# Substitutions in a minibinder against archaeal ribosomal protein S17

The binder covered a surface of strands and loops on the archaeal 30S ribosomal protein S17, where many arginines and lysines lay among aromatic and aliphatic side chains. All structures and binding effects described here were computed, not measured.

Target sequence: MLKMENIKTRGRTFKGIVVSDKAQRTVTVEWNRRVYVPKYERYQKKRSKVKAHNPEEIDAKEGDEVIIKECRPISKTKKFIVVEVIK

Starting binder, 73 residues in four helices: GERERAIRYLIYRIVDAINDFDDDEGIEAARGLKRLGAEDDFYEKLREYRKIDPDYADEAEEEFDWYLEEAAQ

The two are predicted to dock like this:
Amino acid sequence: MLKMENIKTRGRTFKGIVVSDKAQRTVTVEWNRRVYVPKYERYQKKRSKVKAHNPEEIDAKEGDEVIIKECRPISKTKKFIVVEVIK
Amino acid sequence: GERERAIRYLIYRIVDAINDFDDDEGIEAARGLKRLGAEDDFYEKLREYRKIDPDYADEAEEEFDWYLEEAAQ
């Protein structure tokens, strides 16, 4: 039986909206988040937008709410993958 | 002094890298913080901010830990 400590570190997951699905097997996903900004010692709203791989079996479309996950090791252009379409 | 400013700057870089998904920058800044022997300064800063947003602080801690692991390779 594999122990939990043998599981590789995983990237973060986020929920967002697909704002573009024009490129083959790639979507652009956008979401709002709150991040800490040490210089100003406060949290600020940040609108994040990233390109994510869109697997053929998922085939997320513009307007879909999706869950994305960071891919590690990271490519220079796609650091995320769609793992689920919500609804 | 100069050391305290350097530590503060490196912590800013690490947090910015976490926020912007810039793993290369985060690893480089964490390496710098480690060279100063100031890893604990980052963890202390997180404890201060955990009081406001524990989920974000947990995320940032996991990212920093990973940066340090990568910097050691």
């Amino acid at each position: 039986m594999l122990k939990m400590e043998n599981i590789k570190t995983r990237g973060r997951t986020f929920k967002g909206i697909v704002v573009s699905d024009k490129a083959q097997r790639t979507v652009t996903v956008e979401w709002n988040r709150r991040v800490y900004v040490p210089k100003y010692e406060r949290y600020q709203k940040k609108r994040s937008k990233v390109k994510a791989h869109n697997p053929e079996e998922i085939d997320a479309k513009e307007g879909d709410e999706v869950i994305i996950k960071e891919c590690r090791p990271i490519s220079k252009t796609k650091k995320f993958i769609v793992v689920e379409v919500i609804k | 002094g100069e050391r305290e400013r350097a530590i503060r700057y490196l912590i800013y870089r690490i947090v910015d890298a976490i926020n912007d998904f810039d793993d290369d920058e985060g690893i480089e800044a964490a390496r710098g913080l480690k060279r100063l022997g100031a890893e604990d300064d980052f963890y202390e800063k997180l404890r201060e901010y955990r009081k406001i947003d524990p989920d974000y602080a947990d995320e940032a801690e996991e990212e920093f830990d990973w940066y340090l692991e990568e910097a050691a390779q």

Each mutant was compared with the baseline, the best design up to that point.

## Mutant 1: E59D and E63I

Introducing E59D and E63I into helix 4 lowered the predicted affinity. Binder E59 had formed salt bridges with target R12 and R33, and E63 with target R12 and R72. The shorter aspartate and uncharged isoleucine still touched R12 but formed none of these bridges, which probably contributed to the loss. Neither was kept.

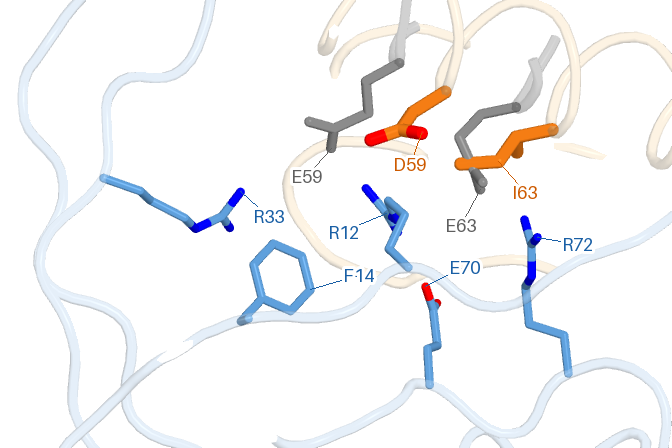
E59D and E63I near target R12, R33 and R72, with old side chains gray, new ones orange and target residues blue. Dashes in these pictures mark polar contacts in a single prediction; a bond that most other predictions lack is treated as absent in the text.

## Mutant 2: Y12D and E63I

The Y12D and E63I substitutions reduced the computed affinity and were dropped. In helix 1, binder Y12 had rested against target P38 and K39, a contact that a small, charged aspartate would be unlikely to reproduce. The mutant could not be placed reliably on the target, so its new contacts were unknown.

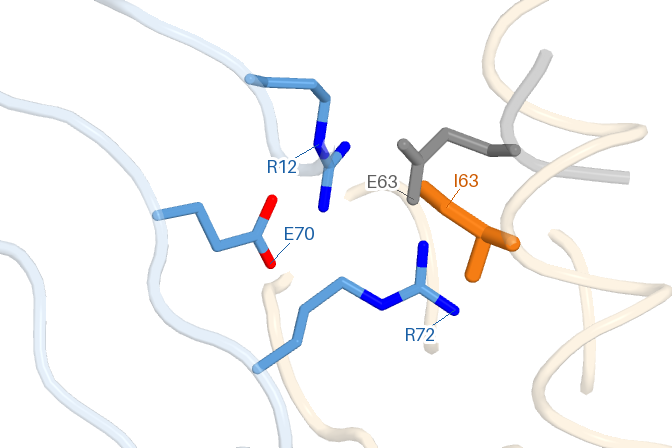
E63I beside target R12, E70 and R72.

## Mutant 3: D23Q and E63I

D23Q and E63I improved predicted binding. Binder D23, in helix 2, and E63 had each paired with target R72, but both lay near the negative charge of target E70. The new Q23 hydrogen-bonded to the backbone of target C71, while I63 lay against target R12. Relief of repulsion may have outweighed the lost salt bridges, although the effect of E63I alone was never isolated. Both entered the baseline.

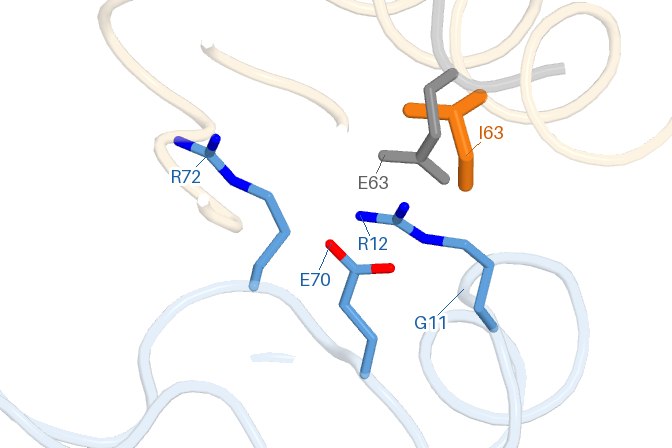
E63I among target G11, R12, E70 and R72.

## Mutant 4: Y49M and D53V

After Y49M and D53V, the binder was predicted to bind more tightly. In helix 3, M49 kept the tyrosine's contact with target Y36 but not with P38. In the following loop, V53 gave up the aspartate's hydrogen bond to target Y43 and packed against both Y36 and Y43. These aromatic rings plausibly favored a nonpolar neighbor. Both substitutions were carried forward.

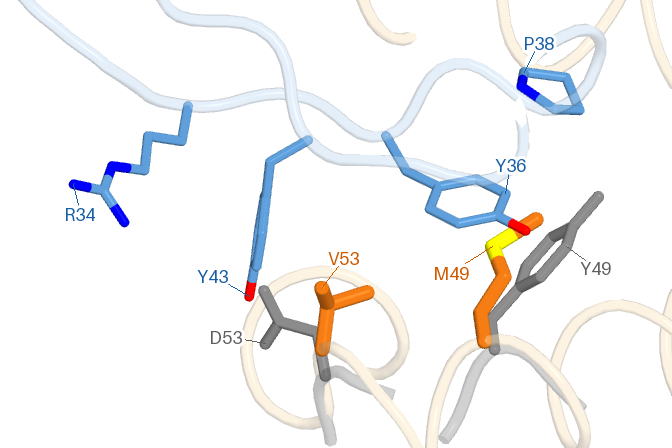
Y49M and D53V with target R34, Y36, P38 and Y43.

## Mutant 5: E59D and E62R

After E59D and E62R in helix 4, the modelled binder held the target more tightly than the baseline did. Binder E62 had only grazed target R10 and G11, whereas R62 lay along R10 and hydrogen-bonded to its backbone. Binder E59 had by now lost its salt bridges, and D59 preserved its packing against target R12, so shortening it may have cost little. The pair joined the baseline.

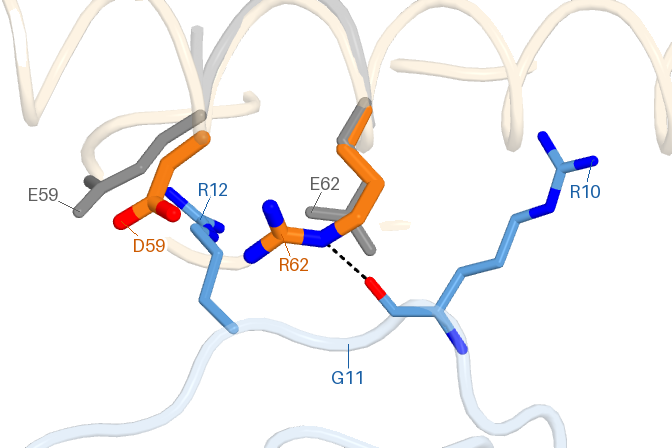
E59D and E62R beside target R10, G11 and R12.

## Mutant 6: N19T and R62H

After N19T and R62H, the predicted affinity was about the same. In helix 1, T19 lost the asparagine's hydrogen bond to the backbone of target Y36 but reached target K46. Binder H62 let go of target R10 and only brushed T9. New contacts from binder I52 to target R34 and Y36 may have compensated. The baseline was retained.

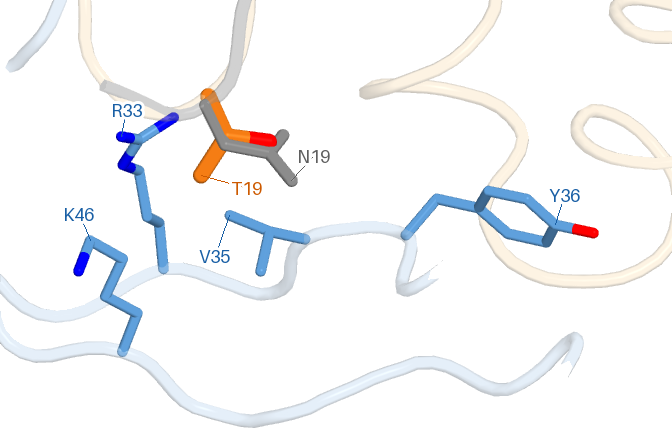
N19T near target R33, V35, Y36 and K46.

## Mutant 7: Q23D and W66Y

Introducing Q23D and W66Y lowered the computed affinity. Binder D23 lost the hydrogen bond to target C71 and put a negative charge back beside target E70. In helix 4, W66 had spanned target R10, E70 and R72, but the smaller tyrosine covered only R10. Either change could have been responsible, and neither was kept.

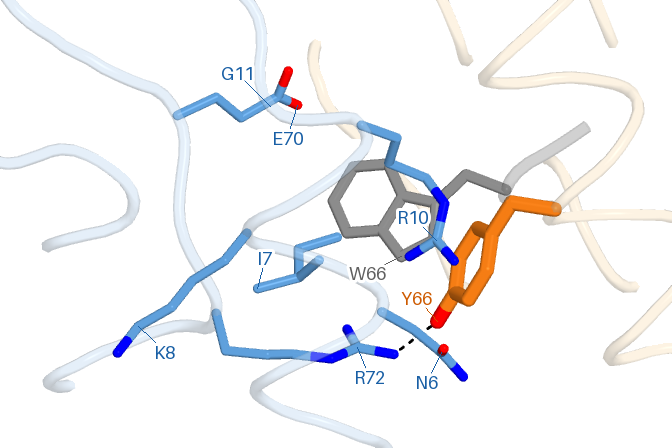
W66Y with target R10, E70 and R72.

## Mutant 8: R62E and I63A

The R62E and I63A substitutions reduced the predicted affinity and were discarded. Binder E62 touched target R12 instead of R10, and could not donate the arginine's hydrogen bond. Binder A63 still met R12, but with less nonpolar surface. Since mutant 6 had tolerated losing the R10 contact, the added negative charge or the smaller side chain may have mattered more.

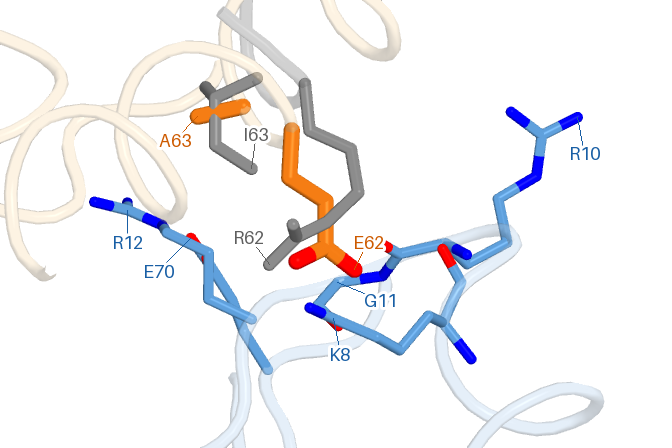
R62E and I63A beside target R10, G11 and R12.

## Mutant 9: M49Y and V53P

M49Y and V53P weakened modelled binding and were not adopted. Binder Y49 regained target P38, while P53 kept the valine's contacts with target Y36 and Y43 but lost R34. Binder Y56 also left target V35. A rigid proline in the loop, or the bulkier tyrosine nearby, may have disturbed the fit.

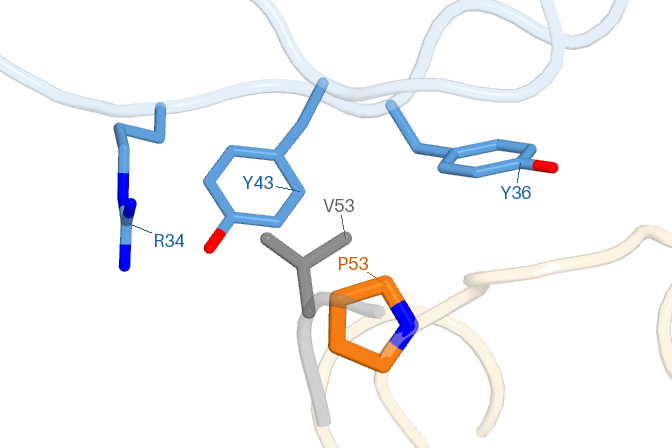
V53P among target R34, Y36 and Y43.

## Mutant 10: V15F and P54A

After V15F and P54A, the binder was expected to bind more loosely. In helix 1, V15 had touched target Y36 and P38, but F15 reached only P38, and binder V53 lost target R34 and Y36. The larger ring may have shifted this patch. Binder position 54 made no lasting contact either way, though its proline may have shaped the start of helix 4. Neither was kept.

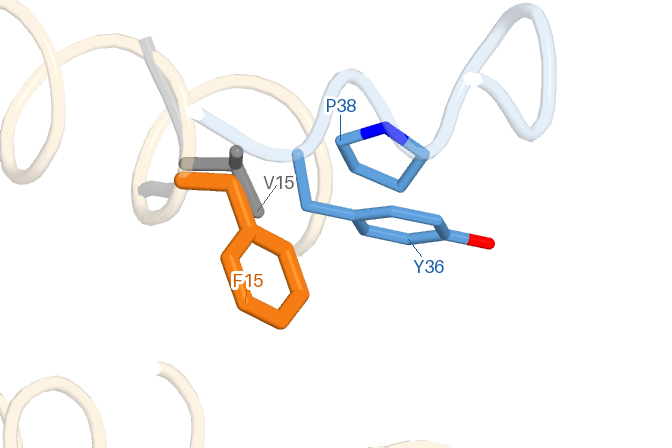
V15F beside target Y36 and P38.

## Mutant 11: W66D and E70W

After W66D and E70W in helix 4, the modelled binder held the target more loosely than the baseline did. Binder D66 traded the tryptophan's broad packing for a salt bridge with target R10. At binder position 70, a salt bridge with target R72 gave way to packing. The relocated ring apparently could not replace the original, and the baseline stood.

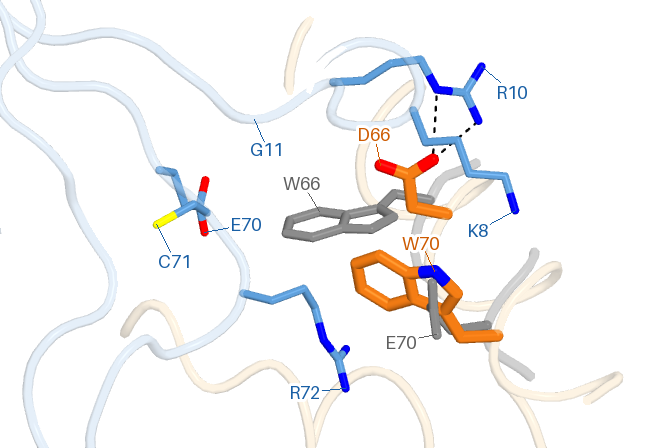
W66D and E70W with target R10, E70 and R72.

## Mutant 12: Y56M and E70Q

After Y56M and E70Q, the predicted affinity was lower. In helix 4, M56 met target V35 and Y36 as the tyrosine had. Binder Q70 scarcely reached target R72, and binder E69 lost its salt bridge with target R10. Weaker charge pairing or the missing flat ring could have explained the result. Both were dropped.

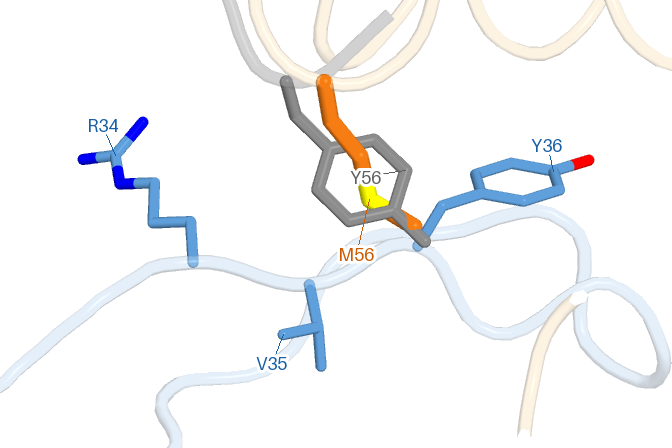
Y56M near target R34, V35 and Y36.

## Mutant 13: M49Y and I63F

Introducing M49Y and I63F greatly lowered the computed affinity. Binder Y49 stayed on target Y36, and F63 extended beyond target R12 to G11 and E70. Meanwhile, binder V53 lost target R34 and binder Y56 lost target V35. Two bulkier side chains may have strained the fit, but the contacts did not explain so large a loss. Neither was kept.

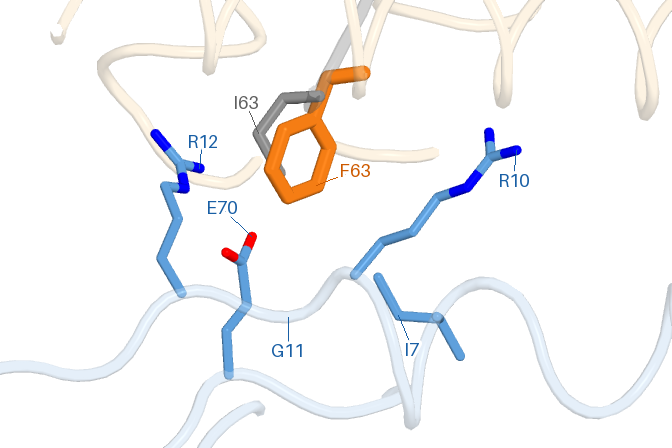
I63F among target G11, R12 and E70.

## Mutant 14: Y56F and E70L

The Y56F and E70L substitutions were roughly neutral for predicted affinity. Binder F56 stayed against target V35 and Y36, suggesting that the hydroxyl was dispensable. Binder L70 leaned on target R72 and binder Q23 gained a hydrogen bond to it, perhaps offsetting the lost salt bridge. The baseline was unchanged.

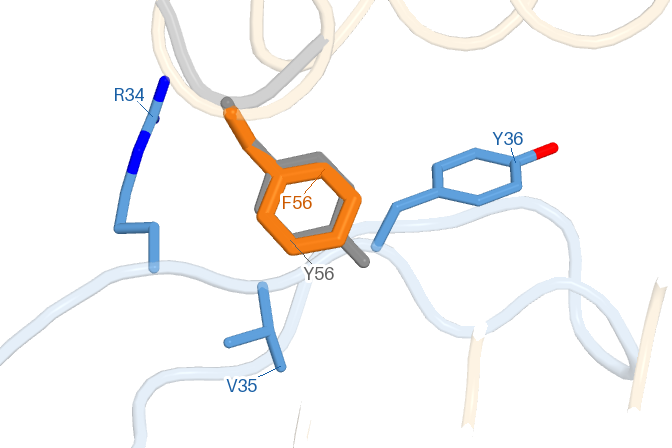
Y56F beside target R34, V35 and Y36.

## Mutant 15: N19E and Y56E

N19E and Y56E sharply weakened predicted binding and were discarded. Binder E19 gained a salt bridge with target R33 but lost the hydrogen bond to the backbone of Y36. Binder E56 bonded to that backbone but left target V35. Placing two carboxylates beside this nonpolar patch probably cost more in lost hydration than the new bonds returned.

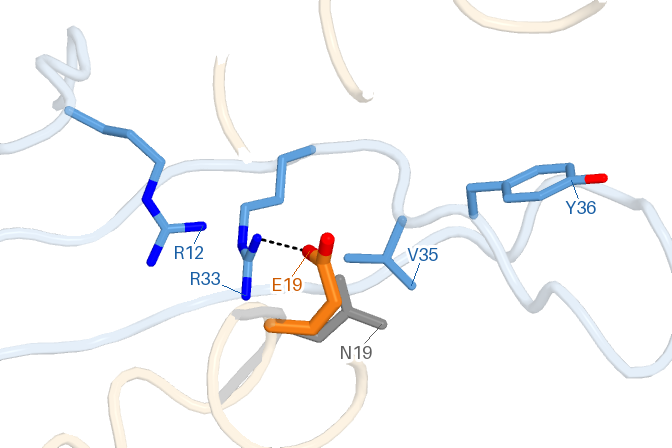
N19E with target R12, R33, V35 and Y36.

## Mutant 16: F21V and W66K

After F21V and W66K, the binder was predicted to bind far more loosely. Binder F21, in the loop after helix 1, had nestled among target R12, F14, W31, R33, V50 and F80. Valine was presumably too small for this pocket, and lysine lacked the broad face of W66. No dependable bound arrangement emerged to test either idea, and both substitutions were dropped.

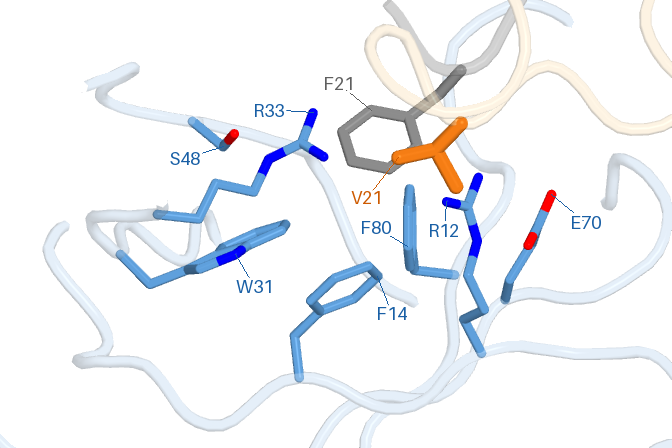
F21V among target R12, F14, W31, R33 and F80.

## Mutant 17: Y12M and N19I

After Y12M and N19I, the computed affinity was much lower. Binder M12 made no stable contact in place of the tyrosine's hold on target P38 and K39. Binder I19 lost the hydrogen bond to target Y36 and touched K46, much as the tolerated T19 had. That resemblance pointed toward Y12M, although isoleucine's bulk could also have contributed. Neither was kept.

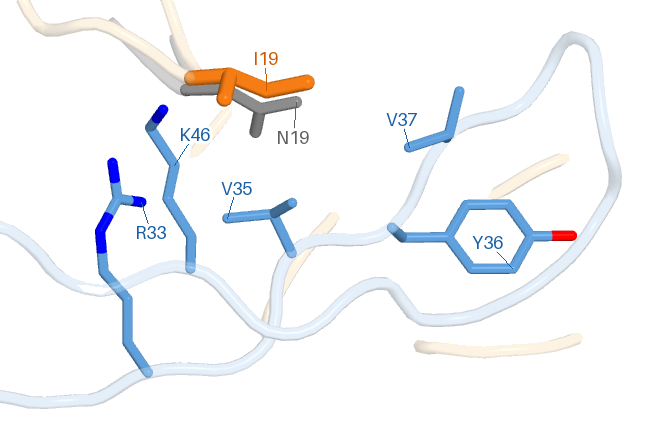
N19I near target R33, V35, Y36 and K46.

## The final design

Mutant 5 was the best design overall, carrying D23Q, Y49M, D53V, E59D, E62R and E63I. It was predicted to bind far better than the starting binder, and its interface was modelled with confidence.

Final sequence: GERERAIRYLIYRIVDAINDFDQDEGIEAARGLKRLGAEDDFYEKLREMRKIVPDYADDAERIFDWYLEEAAQ

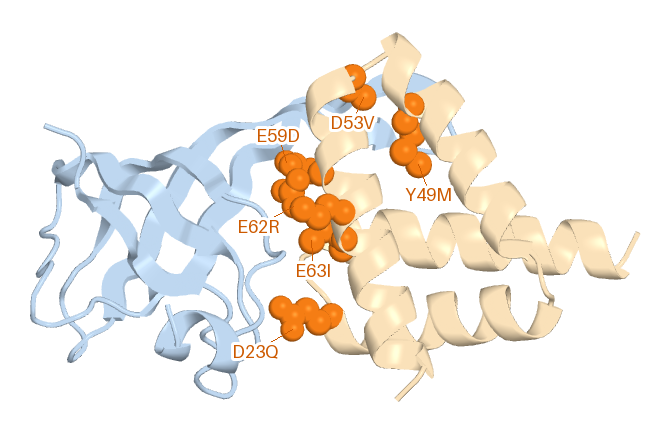
The final complex, with the target pale blue, the binder pale orange and side chains that differ from the start as orange spheres.

## What the target wanted from a binder

Because substitutions came in pairs, preferences at single positions remained inferences. The predictions favored large aromatic side chains at four binder positions: F21 in the pocket around target F14 and W31, Y12 on target P38 and K39, tyrosine or phenylalanine at 56 on target V35 and Y36, and W66 across target R10, E70 and R72. Moderately sized nonpolar residues suited binder positions 15, 49 and 53 around target Y36, and position 63 against target R12.

Among polar groups, the predictions favored binder Q23 and R62, which bonded to the target's backbone, and a small neutral residue at 19. Binder D20, E69 and E70 paired with basic target residues, yet the positive surface did not welcome acids everywhere. The models argued against acids close to target E70 or V35, against bulkier rings at binder positions 15, 49 and 63, and against removing the aromatic anchors.